# Shaping a minibinder for a DUF2203 protein

Our target is a DUF2203 domain-containing protein from Acidobacteriota, or possibly one domain of it. The site spans a helical face, where charged side chains surround small and hydrophobic ones, then continues across some strands to a loop.

The target sequence: MSKRFTLAEAESLIPNVDRLLRQAVELKSGYANAARKIDSFQERIALMGGVIVDRGKVQEARDRRDDAAASLRSLIEQVQELGCLIKDLDIGLVDFPTTFRGREVYLCWKLGEPSIAYWHGVDEGFAGRKAIDQDFREHHEGDRAQ

The starting binder, 72 residues with two helices: MTRSEFRRYDRRLQRQFEAASEALKQAFEELEDSGDGDDEEARDAYSRAASLFFAILDLKMEARREYYYQAR

Predicted complex (target, then binder):
């Protein structure tokens, strides 16, 4: 990981990260739905010899699956290019690297939270996160902007 | 699973995810390069890469959920 954030820097990204993650969750659901539809067609072919399957509907499901996959991969790349780490896509959990008192730690945010209010150590996760207090605010550091 | 076992597994899954993501990106680029034609082989290769990408993504998220959210 190359970028370390101040709290202010990470907060400025939250509207964008929120939007991208919500789109990613929808795309993941869309992929799963299309994949199930394709599986259903394949099951009919195996059971009935293919006579009842509409090729146009199969192609539509394949197109939807493929479009969702391409879009989701691109969205995950976009989130990662911002410098944050997706820790759980299903609940929209992300970490932003930062430094606290000389040690690498993570600012932690999840979809639905109004701001970044928590941090945790590199060996900890969501359950071990701690509230950002004045000590953290005064002694955390990001990379120098230049 | 223990903390060290989880960390080893999570790192392995992360490497596999990165490889699957790159493979999916490359398969998409090849599908685009074939144009709007009926290149079924390129589309099938893309579909397999996408299926693997999602399978590994799901394994990664499930492992993290089980380790960090598991009731004890």
């Amino acid at each position: 990981m190359s970028k370390r954030f101040t709290l202010a820097e990470a907060e400025s990204l939250i509207p964008n990260v929120d939007r991208l993650l919500r789109q990613a969750v929808e795309l993941k659901s869309g992929y799963a739905n299309a994949a199930r539809k394709i599986d259903s067609f394949q099951e009919r072919i195996a059971l009935m010899g293919g006579v009842i399957v509409d090729r146009g509907k199969v192609q539509e499901a394949r197109d939807r699956r493929d479009d969702a996959a391409a879009s989701l991969r691109s969205l995950i790349e976009q989130v990662q290019e911002l410098g944050c780490l997706i820790k759980d896509l299903d609940i929209g959990l992300v970490d932003f690297p930062t430094t606290f008192r000389g040690r690498e730690v993570y600012l932690c945010w999840k979809l639905g939270e109004p701001s970044i209010a928590y941090w945790h150590g590199v060996d900890e996760g969501f359950a071990g996160r701690k509230a950002i207090d004045q000590d953290f605010r005064e002694h955390h550091e990001g990379d120098r902007a230049q | 699973m223990t903390r060290s076992e989880f960390r080893r597994y999570d790192r392995r899954l992360q490497r596999q995810f990165e490889a699957a993501s790159e493979a999916l990106k490359q398969a998409f680029e090849e599908l685009e390069d074939s144009g709007d034609g009926d290149d079924e082989e390129a589309r099938d290769a893309y579909s397999r890469a996408a299926s693997l990408f999602f399978a590994i993504l799901d394994l990664k998220m499930e492992a993290r959920r089980e380790y960090y959210y598991q009731a004890r």

Every structure here is computed, and every verdict on binding comes from a prediction about the interface, not a measurement. In each round a script mutates the current lead, our best design so far. Mutations always belong to the binder, and I identify target residues as we meet them.

## The helical face

Round 1 combines S21Y in helix 1 with R43D in helix 2, and predicted affinity falls. In the starting binder, S21 only grazes target R73, while R43 forms salt bridges with target D63 and D66. An aspartate facing those acids would plausibly be repelled. But the variant cannot be placed reliably, and the bulky tyrosine may share the blame. We keep the starting design.

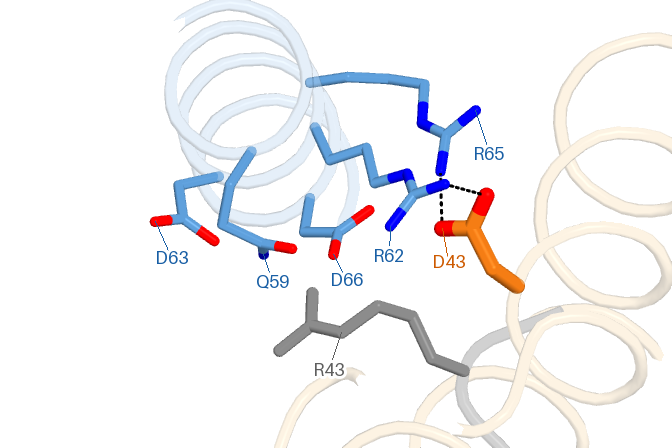
R43D near target R62, D63 and D66, with the old side chain gray, the new one orange and target residues blue. Each close-up shows one of several predicted models, with close polar atoms joined by dashes; some don't hold up in repeat predictions, and the text doesn't count them.

Round 2 tries F17M in helix 1 and F54H in helix 2, and this variant is predicted to bind worse. Binder F17 lightly brushes target I76 and Q80, whereas F54 nestles among target K28, Y31, A69 and L72. Histidine may be too polar for that largely hydrophobic patch, although we have no trustworthy pose to check. Neither mutation stays.

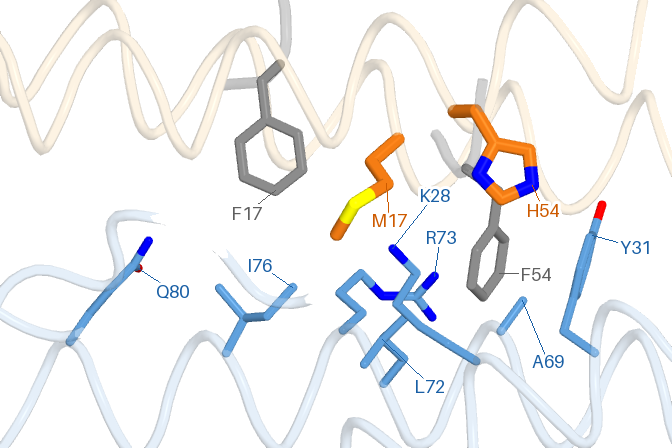
F54H and F17M, with target K28, Y31, A69, L72, I76 and Q80.

## Where the strands meet the loop

Round 3 brings R64Y and A71Q, both late in helix 2. Predicted affinity rises sharply, and this becomes the current lead. The old arginine hydrogen-bonds to the backbone of target I86 and K87. The tyrosine lies against target K87, L93 and F126, and hydrogen-bonds to the backbone of that phenylalanine. A ring with a polar tip seems well suited to this mix of greasy side chains and exposed backbone.

Meanwhile, binder position 71 goes from no steady contact to skimming target A127, and binder Y68 engages more of the loop. The tyrosine looks like the main contributor, but this round does not isolate it.

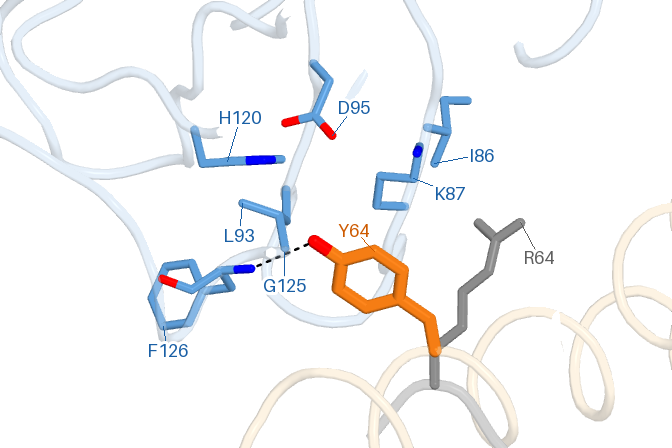
R64Y among target I86, K87, L93 and F126.

Round 4 makes E40I and Y64I in helix 2, and the result is expected to be a much weaker binder. Binder I64 still touches target K87 but gives up target L93 and F126, including the backbone hydrogen bond. At position 40, the salt bridge to target R62 disappears. Either loss could matter, and we drop both mutations.

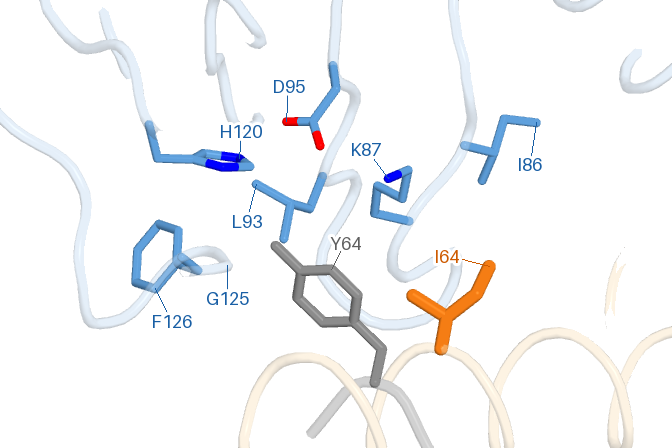
Y64I beside target K87, L93 and F126.

## Across the middle of the interface

With A50L and M61F in helix 2, round 5 sees predicted affinity fall steeply. Binder position 50 trades target Y31 for D66 and A69. F61 keeps the methionine's neighbors, target D88 and L89, and adds I86 and K87. Yet elsewhere, binder F17, F28 and E40 lose contacts. Perhaps the larger side chains prop the binder away from the surface, so a local gain costs more overall. The current lead stands.

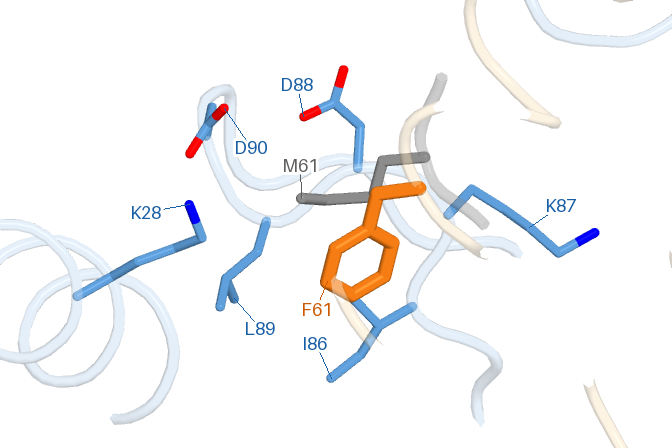
M61F alongside target I86, K87, D88 and L89.

Round 6 is a lone mutation in helix 1, F28Y, and predicted affinity is essentially unchanged. Either ring rests on target A70, and the added hydroxyl finds no steady partner. We stay with phenylalanine.

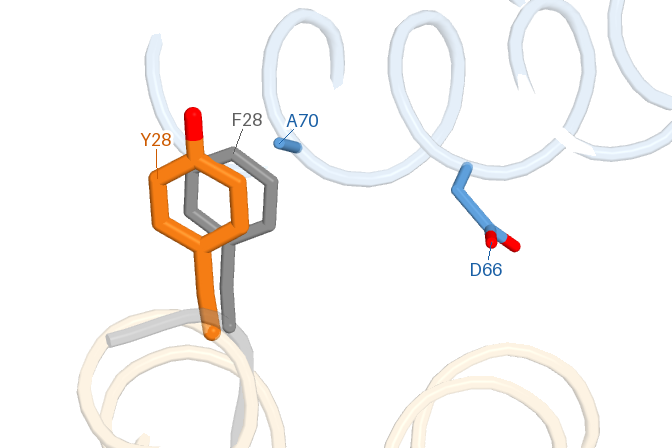
F28Y near target D66 and A70.

## The acidic patches and the loop backbone

Round 7 introduces Y46K and Y68D in helix 2. The variant is predicted to bind better and becomes the current lead. Binder Y46 hydrogen-bonds to the backbone of target D66 and A70; the lysine instead makes a salt bridge with target D63, a natural match for this acidic stretch.

At position 68, the tyrosine lies along target residues 122 to 125. The aspartate shifts to target G125, F126 and A127, hydrogen-bonding to the backbone of the latter two, as carboxylates often do with loop amides. Binder S21 and L24 also gain contacts, while R43 loses its bridge to target D66 and its close approach to the like-charged target R62. We cannot divide the credit.

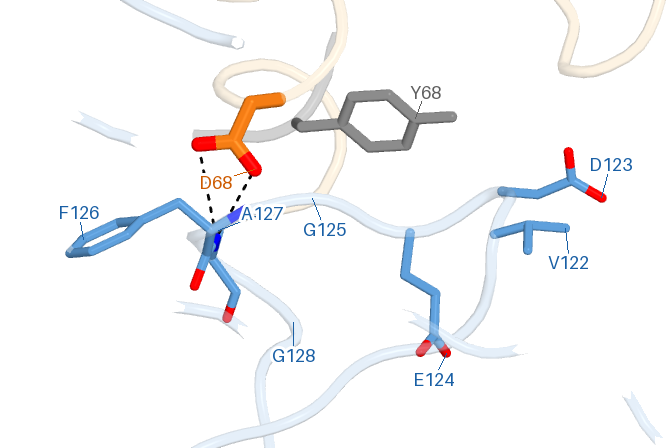
Y68D along the target loop from V122 to G128.

In round 8, F17V in helix 1 and R65I in helix 2 give what is expected to be a far weaker binder. The short valine loses the phenylalanine's contact with target I76. Binder R65 bridges to target D88 and D90, but the isoleucine turns up beside target R55, with the whole binder in a different pose. Losing both attachments may unseat it. We discard the pair.

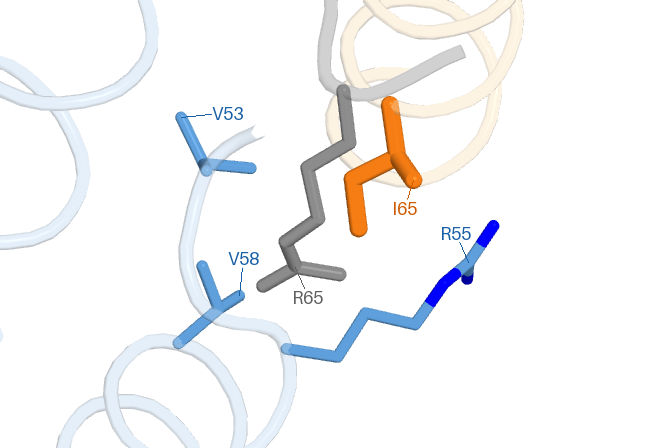
R65I with target V53, R55 and V58, the earlier binder overlaid on the variant's pose.

## The hydrophobic patch and its charged flanks

Round 9 changes just one residue in helix 2, F54M, and predicted affinity rises. In the current lead, the phenylalanine touches target K28, Y31 and L72. Methionine keeps the latter two and contacts target A69 in place of K28. A flexible hydrophobic chain probably fits this patch more comfortably than a rigid ring. Here the credit is clear, and M54 goes forward.

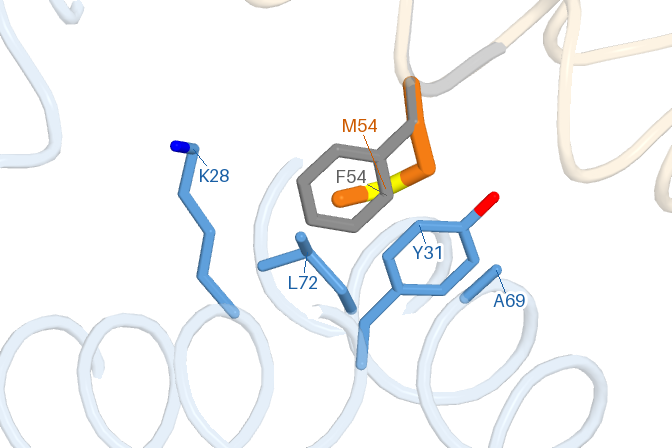
F54M amid target K28, Y31, A69 and L72.

Round 10 puts E40P and R43K near the start of helix 2, and predicted affinity holds about level. Binder E40 has only a faint contact with target R62 at this stage, so proline sacrifices little. Lysine loses the arginine's contact with target Q59 but preserves the salt bridge to target D63. Neither is adopted.

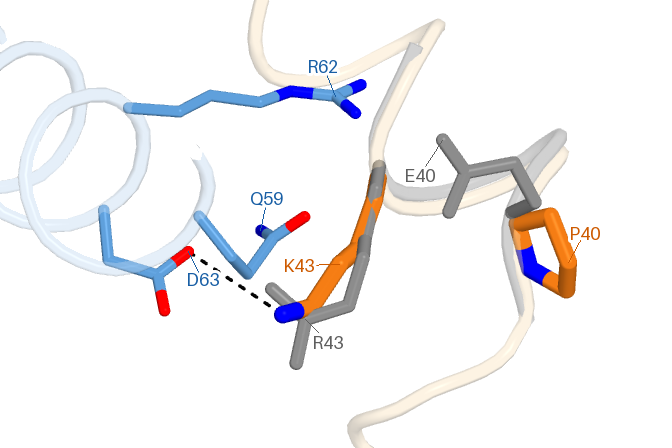
R43K and E40P facing target Q59, R62 and D63.

Round 11 takes R43H and R65E, also in helix 2, and the variant is predicted to bind about as well as the current lead. That is surprising. Histidine only skims target Q59 and D63, losing the salt bridge, and glutamate replaces the bridges to target D88 and D90 with a like charge near D88. The contacts don't explain the result, though exposed salt bridges often contribute little. We keep both arginines.

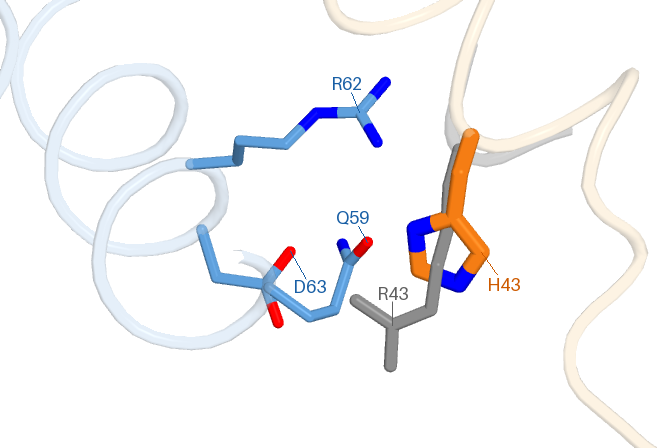
R43H next to target Q59, R62 and D63.

Round 12 pairs L24F in helix 1 with F53L in helix 2, and predicted affinity falls a long way. Binder L24 spans target A69, A70 and R73, while the phenylalanine reaches only A70. Position 53 touches target R73 either way. Farther off, binder R7 loses its salt bridge to target D123, and binder Y64 slips from target L93 and G125. A ring at 24 may tilt the binder, though F53L could contribute. Both are left behind.

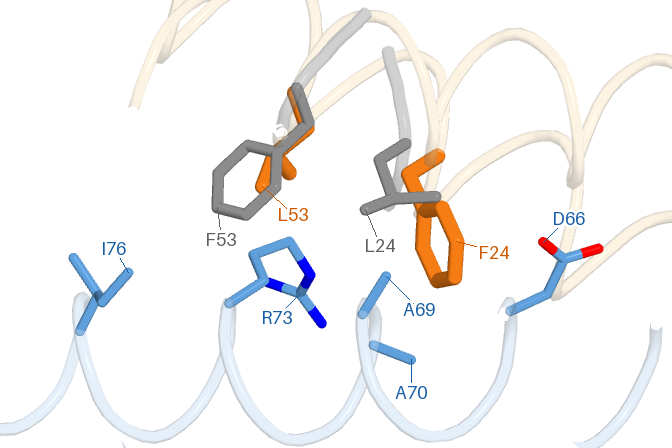
L24F and F53L, with target A69, A70, R73 and I76.

## Around the strands

Round 13 makes R65Q in helix 2 and R72Q at the binder's tail, with little change in predicted affinity. Binder Q65 replaces the salt bridges to target D88 and D90 with hydrogen bonds, and position 72 stays against target A127. As in round 11, a positive charge at 65 appears dispensable. The current lead remains.

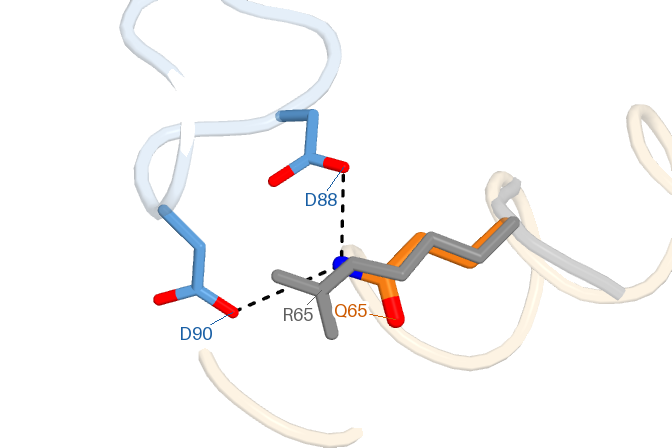
R65Q opposite target D88 and D90.

For round 14 we have D44S and Y64E in helix 2, expected to make a weaker binder. Position 44 has no steady target contact before or after. The glutamate at 64 merely brushes target K87, giving up the tyrosine's contacts with target L93 and G125 and its hydrogen bond to the F126 backbone. That points toward the missing tyrosine, echoing round 4, though again two residues change. We keep neither.

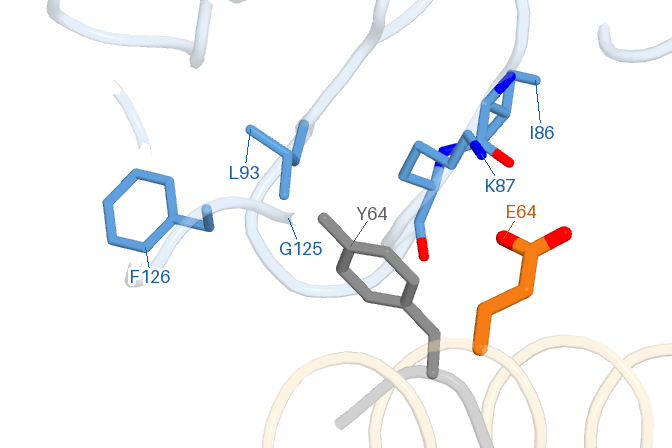
Y64E near target K87, L93, G125 and F126.

## Back along the helical face

Round 15 tests L24Y alone, in helix 1, and the design is predicted to bind much worse. The tyrosine retains the leucine's contacts with target A69, A70 and R73, and even adds hydrogen bonds to the backbone of target D66 and A70. So the contacts alone don't account for the drop. Together with round 12, it suggests that an aromatic ring is too bulky against these alanines. Leucine stays.

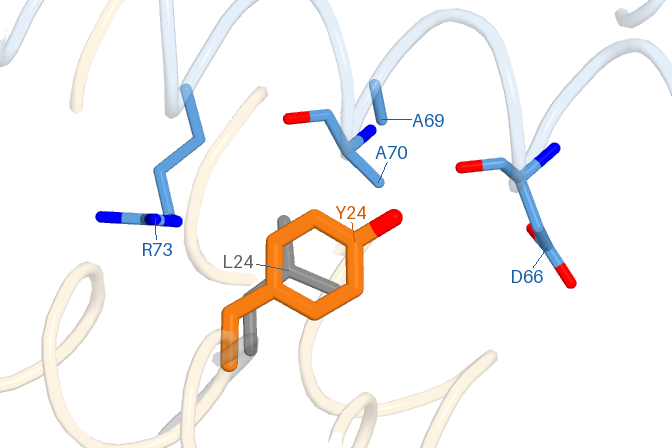
L24Y against target D66, A69, A70 and R73.

Round 16 combines M54K and L57F in helix 2, and predicted affinity falls sharply. In the current lead, M54 covers target Y31, A69 and L72, and binder L57 meets target I76. The variant has no dependable pose. Burying a lysine's charge in that patch would probably be costly, and a ring at 57 may add crowding. We set both aside.

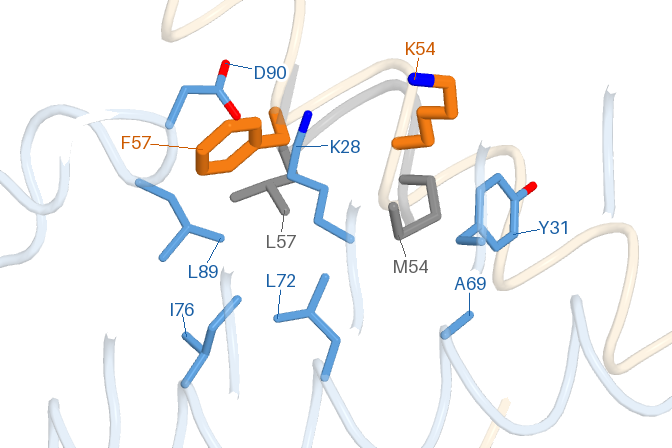
L57F and M54K, overlaid on the earlier design's pose, with target Y31, A69, L72 and I76.

Round 17 makes R3P and F28D in helix 1. The result is expected to be a stronger binder, and both mutations are kept. Proline touches target D123, just as the arginine does. At position 28, the phenylalanine only grazes target D67, while the aspartate rests on target A70 and brings a like charge close to D67. Proline can suit the start of a helix, but these contacts offer no clear reason for the gain.

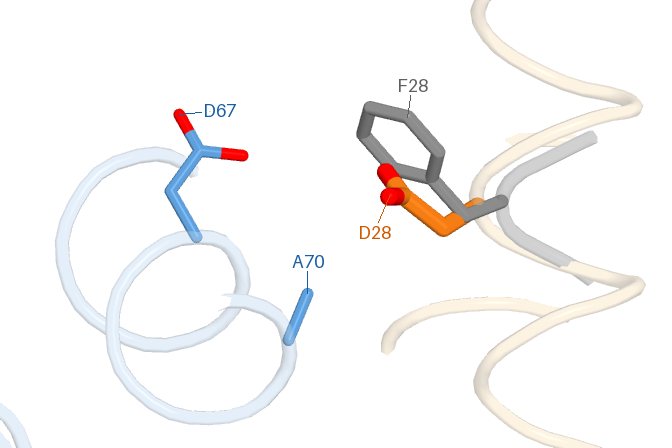
F28D beside target D67 and A70.

## The whole interface

That design is the best overall. It carries R3P, F28D, Y46K, F54M, R64Y, Y68D and A71Q, and is predicted to bind far better than the start, with a confidently modelled interface.

Its sequence: MTPSEFRRYDRRLQRQFEAASEALKQADEELEDSGDGDDEEARDAKSRAASLFMAILDLKMEAYREYDYQQR

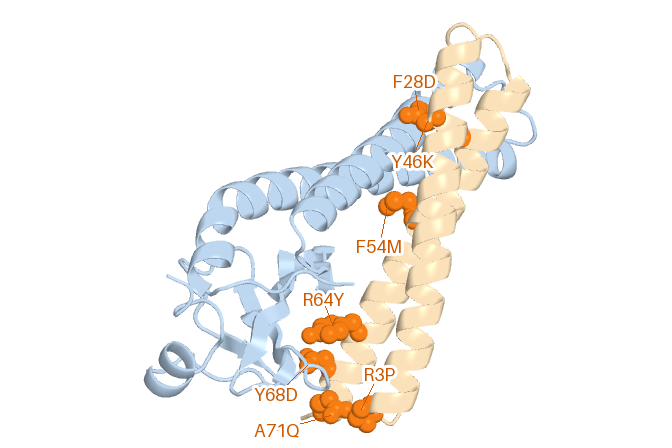
The final complex, with the target pale blue, the binder pale orange and side chains that differ from the start as orange spheres.

So what does this target want? On its helical face, the predictions favor nonaromatic hydrophobic side chains at two binder positions: leucine at 24 against target A69, A70 and R73, and methionine at 54 against target Y31, A69 and L72. Binder F17, F53 and L57 surround them. Across the strands and loop, the predictions favor tyrosine at 64, which offers both a ring and a backbone hydrogen bond. They also favor, as a pair, aspartate at 68 for the loop backbone and lysine at 46 for the target's acidic stretch. Proline at 3 and aspartate at 28 help together, for reasons that remain unclear.

Binder positions 43 and 65 can do without their positive charges, though variants containing D43 or I65 fare worse. The predictions argue against aromatic rings at 24, polar or charged residues at 54, added bulk at 50 and 61 together, and replacing the tyrosine at 64. Most of these lessons come from paired mutations, so the firmest are those tested alone: leucine over tyrosine at 24, and methionine over phenylalanine at 54.